Substitutions in a minibinder against a YwqK family antitoxin

The target is a YwqK family toxin-antitoxin system antitoxin from Devosiaceae.

Target sequence: MKPDISGAPDGPFRQVFANGVTAAEGEVCGGRKTGHWRHYFKDGSLQAEGEYRDDAPDGPWIWNRADGGRLQEGTFVEGKQSGLWRRWHAGGALMDEGLYEAGRRVGVWRSFGPGGEPRAEKRYRASPQE

Starting binder: QSFSFSDAQLLFDLMMKLSNGEKEFTRSELKKLAKMSKSQFKQFLENFEPEQAKEIKKQVKEFKKQ

Computed backbone of the complex, before any changes:
């Protein structure tokens, strides 16, 4: 559930699921998400955690799987994926990793199977021509 | 083509919806997805589990038929 915070007062904000479990919490400023935020699944486990700037994710973020374990980690800069991004299989093995630059994959991305076995390398362009 | 804050918001919003089992994308979200080039869309979909990517493709295809 995406919280509607457009009319919320500045300061701490918390939204709950119908079952009373916290769905999201963080700071609001000017009707927009700001600062540190946590998002939860209906069972109360952490779904995602990181920072917002003016409703946009900004800085480092983590995402967890609903069935347990880490799903993804990465950073947003100026509203775009940036730097090292990694994902994991449900069993905990690394699924893939590589770099983003200005919201686009760049360089070599490596992928792995659920047992950690290397699978593929894919090279992305560093930037568009001209 | 310049990138904007909406790129991260679109990615984030769809990641959160699909992780919660929510499949109701807004018209605005579908319009943004439909405007992506083939290569942009393919790269965008790599952020999702295969079954999630399949759902996104399905809804964008249906949106484009209208």
């Amino acid at each position: 559930m995406k919280p509607d915070i457009s009319g919320a007062p500045d300061g701490p904000f918390r939204q709950v699921f119908a079952n009373g479990v916290t769905a999201a919490e963080g700071e609001v400023c000017g009707g927009r998400k700001t600062g540190h935020w946590r998002h939860y699944f209906k069972d109360g486990s952490l779904q995602a955690e990181g920072e917002y700037r003016d409703d946009a994710p900004d800085g480092p973020w983590i995402w967890n799987r609903a069935d347990g374990g880490r799903l993804q980690e990465g950073t947003f800069v100026e509203g775009k994926q940036s730097g090292l991004w990694r994902r994991w299989h449900a069993g905990g093995a690394l699924m893939d990793e590589g770099l983003y630059e200005a919201g686009r994959r760049v360089g070599v991305w490596r992928s792995f199977g659920p047992g950690g076995e290397p699978r593929a390398e894919k090279r992305y362009r560093a930037s568009p021509q001209e | 083509q310049s990138f904007s804050f909406s790129d991260a918001q679109l990615l984030f919003d769809l990641m959160m919806k699909l992780s919660n089992g929510e499949k109701e994308f807004t018209r605005s979200e579908l319009k943004k997805l439909a405007k992506m080039s083939k290569s942009q869309f393919k790269q965008f979909l790599e952020n999702f589990e295969p079954e999630q990517a399949k759902e996104i493709k399905k809804q964008v295809k249906e949106f484009k038929k209208q």

All structures and binding changes described here are computed predictions, not measurements.

Variant 1. Is L11I with Q40E a gain or a loss for binding? Binder L11, in helix 1, rests against target F76 and Q81; Q40, in helix 3, has no lasting contact. Prediction: a large loss. The variant cannot be placed reliably on the target. Isoleucine branches nearer the backbone and may fit poorly, though Q40E could contribute. Only predicted improvements carry forward, so the start remains the running best.

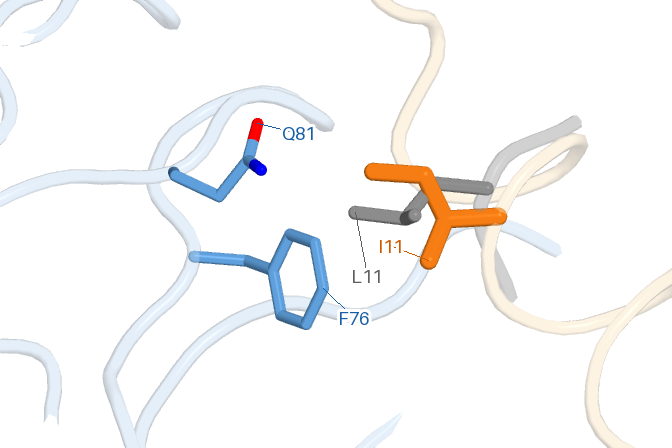
L11I beside target F76 and Q81, with the old side chain gray, the new one orange and target residues blue. The close-ups each come from a single predicted structure, whose polar contacts are dashed; some don't hold up in repeat predictions, and the text doesn't count them.

Variant 2. Would one expect Q9V with E49D to bind less well than the running best? Binder Q9, in helix 1, grazes target D55 and P57, while loop residue E49 forms a salt bridge with target R65. Prediction: yes, weaker binding. No dependable complex emerges. Valine suits helices poorly and aspartate has less reach than glutamate; either could matter.

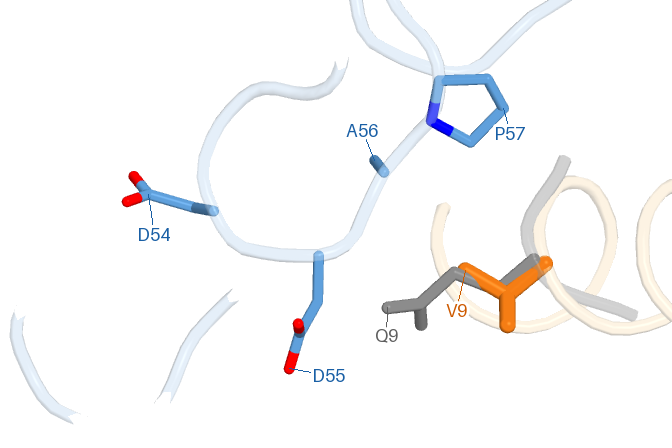
Q9V near target D55, A56 and P57.

Variant 3. What do M16L and K42F do to the interaction? Binder M16, in helix 1, lies against target H39, Q47 and A48; K42, in helix 3, makes no consistent contact. Prediction: they loosen it. The binding position becomes uncertain, perhaps because branched leucine cannot follow the surface as flexible methionine does.

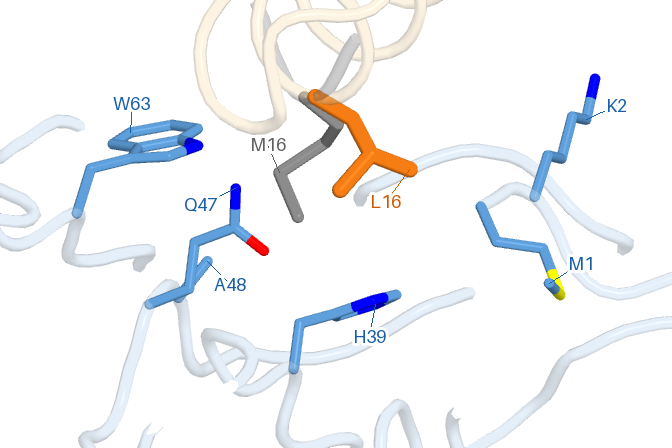
M16L, overlaid on the earlier pose, with target H39, Q47 and A48.

Variant 4. Does L11A with E49A help or hurt? Binder L11 contacts target F76 and Q81, and E49 pairs with target R65. Prediction: it hurts greatly. No reliable arrangement is found. Alanine removes both a hydrophobic surface and a charge, and their effects cannot be separated.

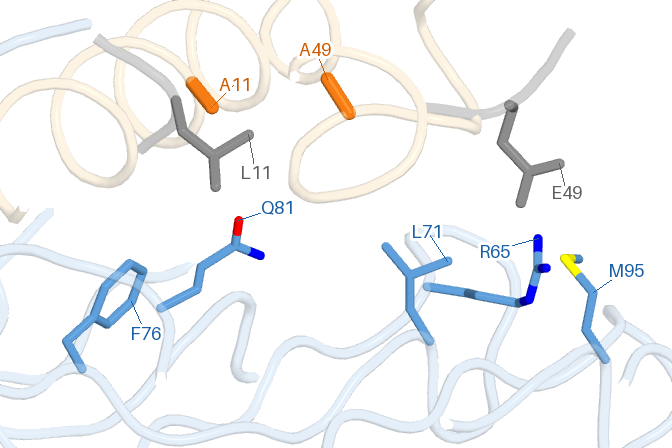
L11A and E49A, overlaid on the earlier pose, with target R65, F76 and Q81.

Variant 5. Should E22R with K42M weaken binding? Binder loop residue E22 brushes target M1, and K42 has no regular partner. Prediction: yes, weaker binding is anticipated. The variant finds no convincing placement, which the sparse original contacts do not explain.

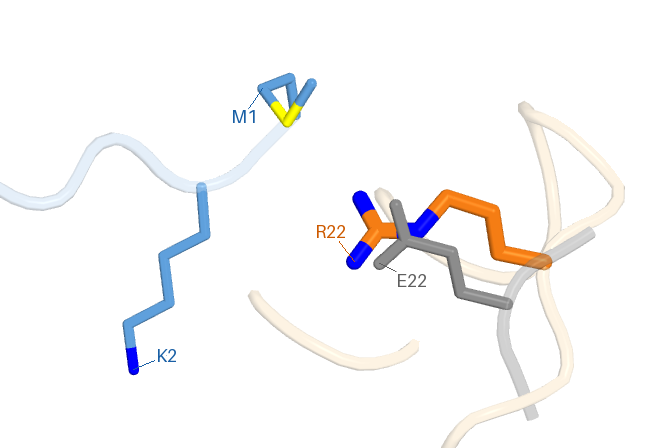
E22R near target M1 and K2.

Variant 6. How do F3A and E49K affect the interaction? Binder F3, in the N-terminal loop, leans on target K80 and R104; E49 bridges to target R65. Prediction: they loosen it. A3 loses steady contact, K49 only skims target R87, and binder E46 loses its salt bridge to target K122. Removing the ring and putting a positive charge among arginines are both plausible costs.

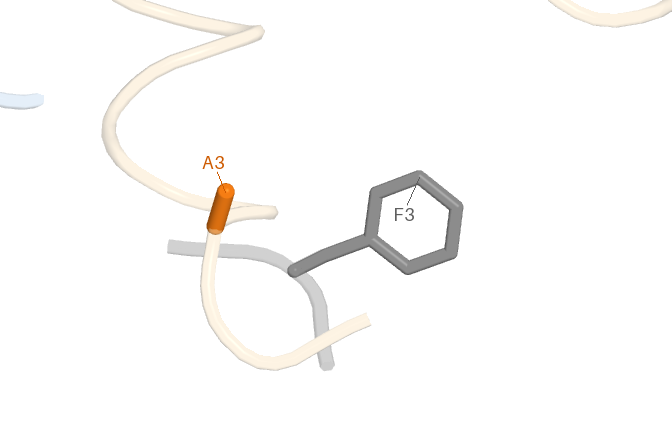
F3A, with the old binder overlaid on the new pose and no target residue close enough to draw.

Variant 7. Is S4W with D13Q a gain or a loss? Binder loop residue S4 lightly touches target K80, and D13, in helix 1, forms a salt bridge with target K2. Prediction: a loss. The complex is poorly defined. Tryptophan's bulk or the missing negative charge may be responsible.

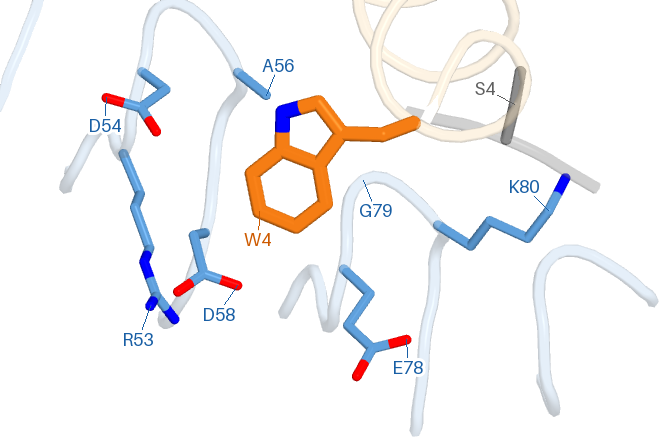
S4W near target E78, G79 and K80.

Variant 8. Would one anticipate poorer binding from Q9N with F48Y? Binder Q9 grazes target D55 and P57, and the backbone of loop residue F48 hydrogen-bonds to target R87. Prediction: yes, poorer binding. N9 stays peripheral, and Y48 loses the hydrogen bond. The added hydroxyl may shift the loop, or asparagine may destabilize helix 1.

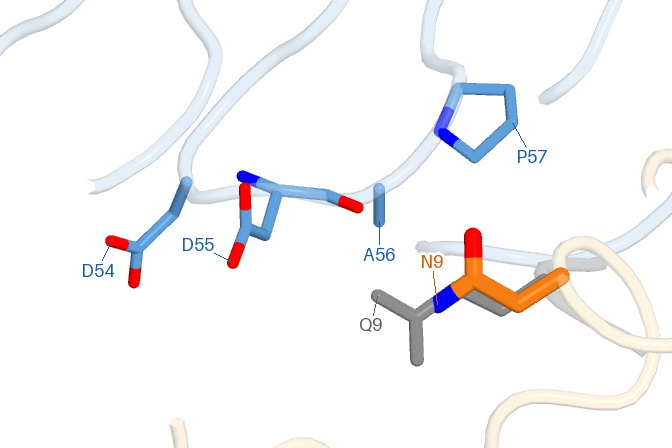
Q9N near target D55, A56 and P57.

Variant 9. What do M16Q and Q43E do to the interaction? Binder M16 sits against target H39, Q47 and A48, while Q43, in helix 3, just reaches target R104. Prediction: they loosen it greatly. No trustworthy pose remains. Glutamine is about as long as methionine but polar, suggesting that this site prefers a hydrophobic chain, though Q43E clouds the comparison.

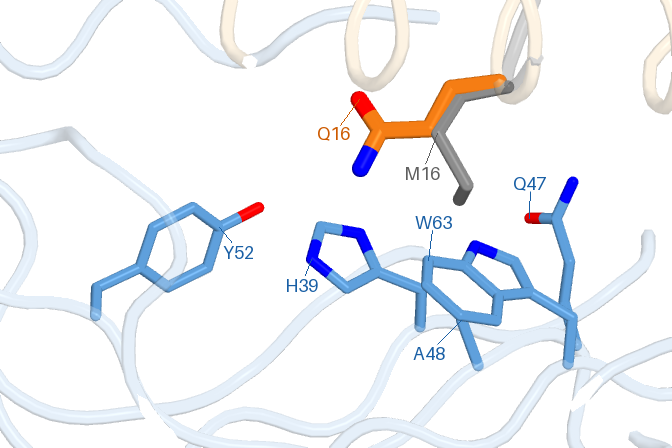
M16Q, overlaid on the earlier pose, with target H39, Q47, A48 and W63.

Variant 10. Is A8S with N20A a gain or a loss? In helix 1, binder A8 nestles against target P57, F76 and G79, with a backbone hydrogen bond to G79; N20 brushes target M1, F41 and Q47. Prediction: a large gain, making this the running best. Both new residues touch the target only lightly. However, binder F12 gains target F76, M15 gains W85 and M16 gains W63, while F12 gives up H39 and M16 stops packing against Q47. The helix seems to settle onto the aromatic residues, though neither substitution can be credited alone.

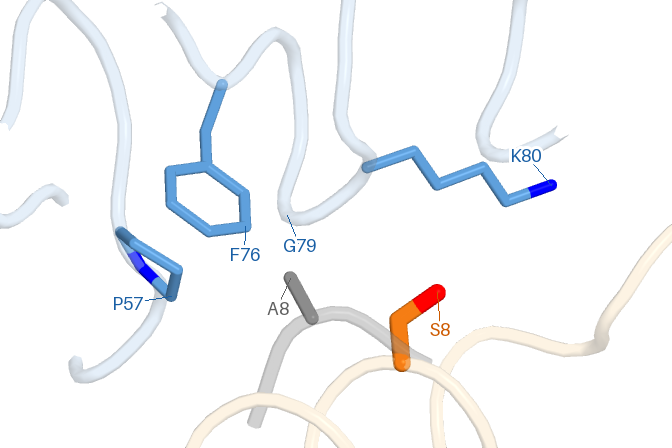
A8S with target P57, F76, G79 and K80.

Variant 11. Should S2G with F3L bind less well than the running best? Binder S2 skims target K80 and R104, and F3's backbone now hydrogen-bonds to K80. Prediction: no, better binding, and this becomes the running best. G2 lies loosely along target A102 to R104, and L3 forms a backbone-to-backbone hydrogen bond with G103. Glycine's flexibility and leucine's smaller size may together let the terminus approach this target loop.

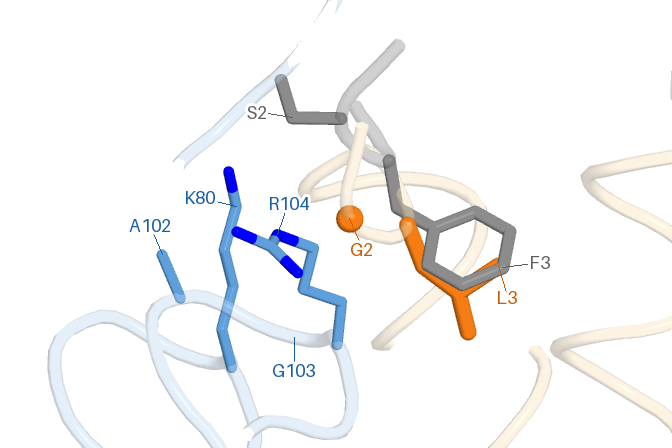
S2G and F3L with target K80, A102, G103 and R104.

Variant 12. How do M16W and E49M change the interaction? Binder M16 contacts target H39, A48 and W63, and its backbone hydrogen-bonds to Q47; E49 pairs with target R65 and rests on M95. Prediction: they loosen it greatly. W16 contacts target M1 and H39, leaving A48 and W63, while M49 trades the salt bridge for packing against L71, R87 and M95. Tryptophan is probably too bulky for methionine's niche, although both changes may count.

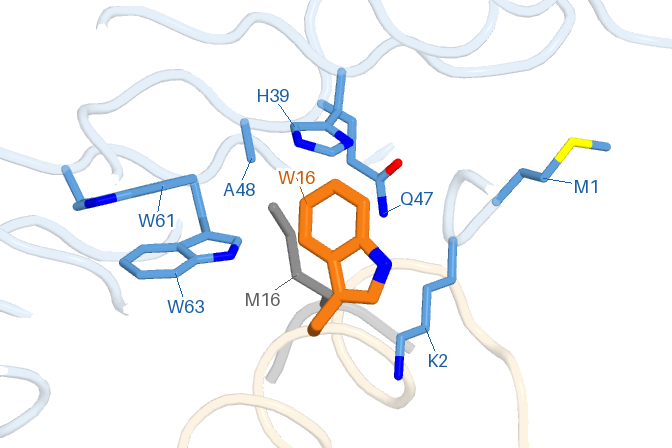
M16W with target M1, H39, A48 and W63.

Variant 13. Does L3F with S8L help or hurt? Binder L3 has its backbone bond to target G103, and S8 now lies against target K80. Prediction: it hurts. L8 keeps K80, but F3 loses steady contact and binder F5 leaves target A56, E78 and G79. The larger side chains may displace the N-terminal segment.

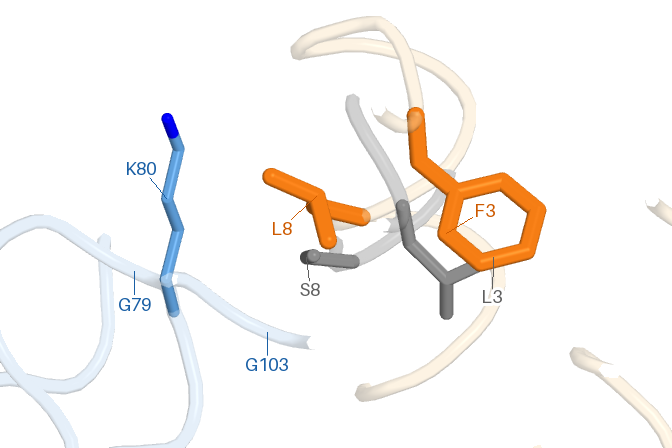
L3F and S8L with target G79, K80 and G103.

Variant 14. Would one expect weaker binding from F12Y with F48V? Binder F12, in helix 1, sits among target Y52, P57, W61, W63 and F76; F48 only grazes target R87. Prediction: yes, much weaker. The binder has no reliable placement. A hydroxyl may be unwelcome in that hydrophobic pocket, and valine could also disturb the binder's fold.

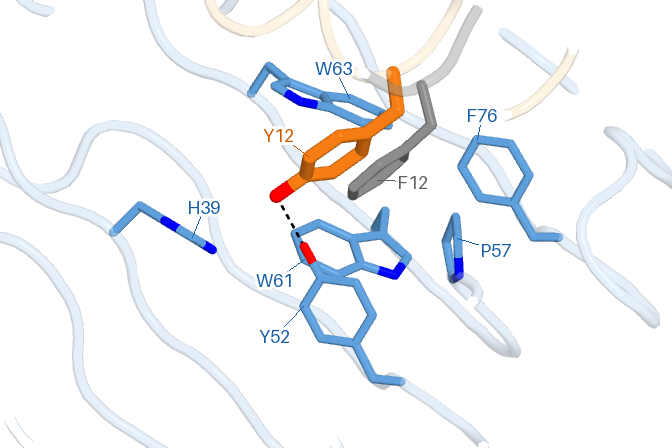
F12Y among target Y52, P57, W61, W63 and F76.

Variant 15. What do F12L and D13S do to the interaction? Binder F12 occupies the aromatic pocket, and D13 pairs with target K2. Prediction: they loosen it greatly. L12 keeps the same neighbors, but S13 has no lasting contact. Leucine probably fills the pocket less fully than a flat ring, and the lost charge may add to the cost.

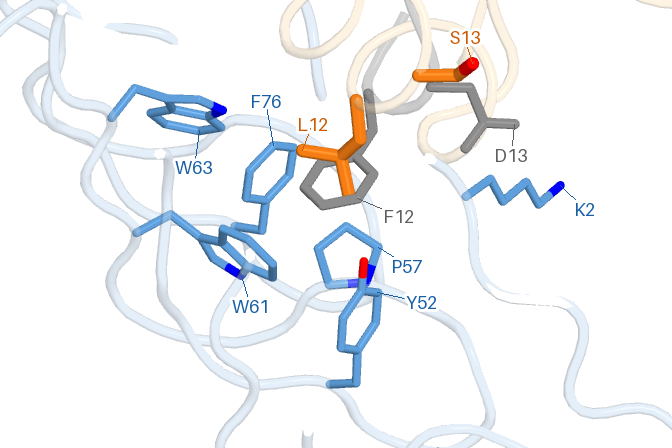
F12L and D13S with target K2, Y52, W61, W63 and F76.

Variant 16. Is S4D with S19P a gain or a loss? Binder S4 brushes target K80, and S19, in helix 1, hydrogen-bonds to target Q47. Prediction: a large loss. D4 stays marginal, P19 contacts target L71 instead of Q47, and binder L3 loses its bond to target G103. Proline lacks the hydroxyl and disrupts helices, making it the likelier cause.

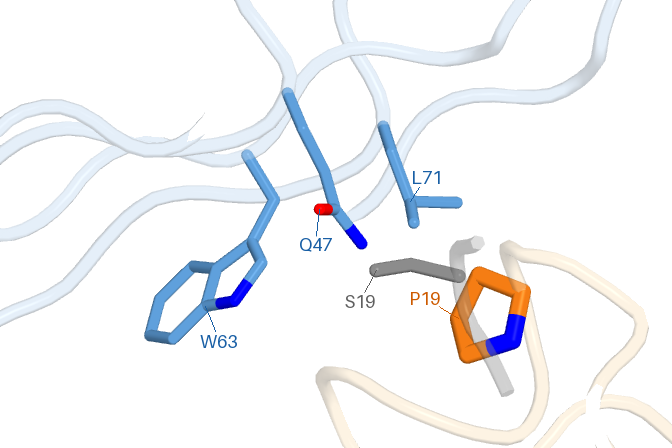
S19P with target Q47, W63 and L71.

Variant 17. Should D13E with A20L weaken binding? Binder D13 bridges to target K2, and A20 lightly touches target F41 and Q47. Prediction: no, comparable binding, so neither is kept. E13 scarcely reaches K2, while L20 packs against F41 and Q47. Added packing may offset the lost salt bridge, or both may matter little.

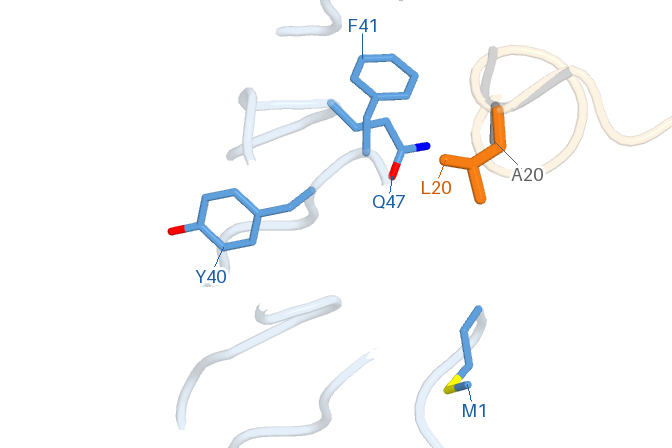
A20L with target F41 and Q47.

Variant 18. How do Q1Y and E49V affect the interaction? Binder Q1, at the terminus, skims target R104 and Q129; E49 contacts target R65 and M95. Prediction: it holds about level, and the running best stands. Y1 rests on target P128 and V49 on L71 and M95. Binder E51 takes over the salt bridge to R65, which may compensate for losing E49.

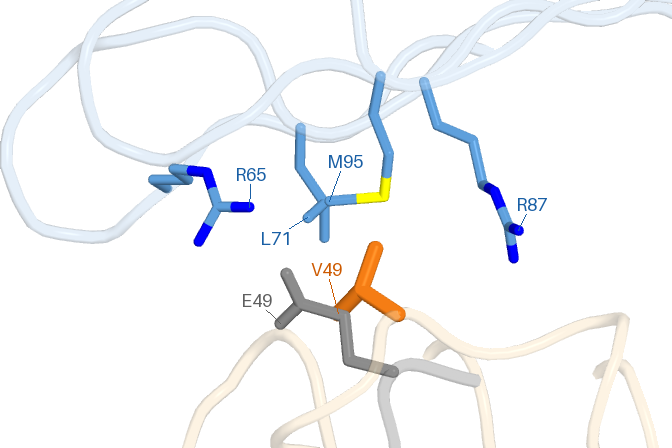
E49V with target R65, L71, R87 and M95.

Variant 19. Is S8A with M15F a gain or a loss? Binder S8 lies against target K80, and M15, in helix 1, against target W63 and W85. Prediction: a large loss. A8 contacts target G79, and F15 adds Q72 to the tryptophans, but binder M16 loses target W63 and L3 loses G103. The rigid ring may crowd the helix, or restoring alanine may undo its earlier repositioning.

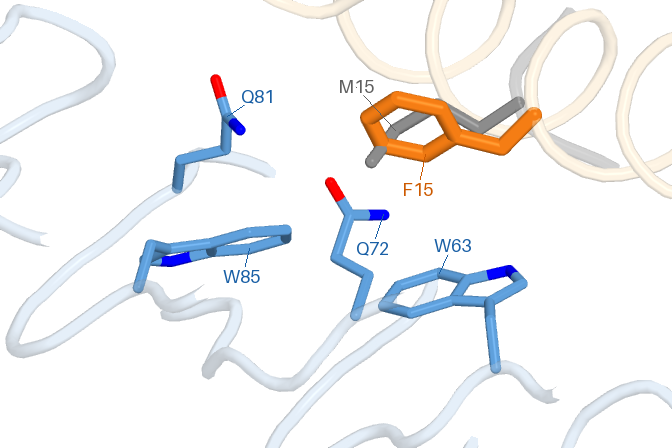
M15F with target W63, Q72 and W85.

The best design overall is variant 11, carrying S2G, F3L, A8S and N20A. It has a confidently modelled interface and is predicted to bind far better than the start.

Final binder: QGLSFSDSQLLFDLMMKLSAGEKEFTRSELKKLAKMSKSQFKQFLENFEPEQAKEIKKQVKEFKKQ

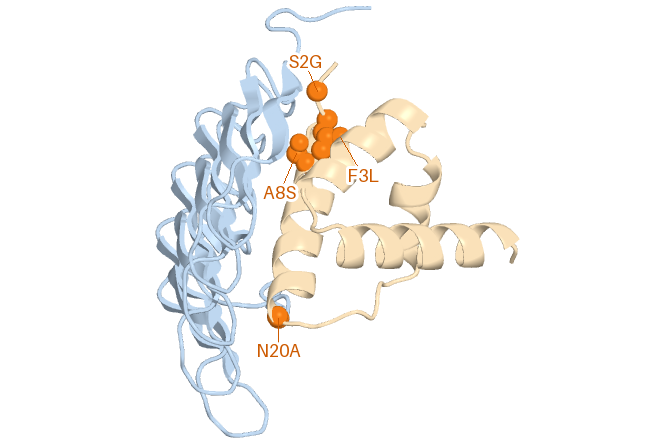
The final complex, with the target pale blue, the binder pale orange and side chains that differ from the start as orange spheres.

Because substitutions came in pairs, preferences at single positions are inferences. The predictions favor a hydrophobic face on binder helix 1: phenylalanine at 12 among target Y52, P57, W61, W63 and F76, flexible methionines at 15 and 16 around target W63, and leucine at 11 against target Q81. At the N-terminus they favor G2 with L3, whose backbone meets target G103, and along the helix they favor the small pair S8 and A20, though leucine at 20 appears tolerated.

Polar contacts surround this core. Binder D13 pairs with target K2, S19 with Q47, E46 with R105 and Y124, N47 with Q81 and Y100, and E49 with R65. Positions 46 and 47 were never varied, and the salt bridges from 13 and 49 seem dispensable when other contacts form. The predictions argue against shrinking or reshaping L11 and F12, polar or branched residues at 16, rings at 15 or 16, proline at 19 and a positive charge at 49.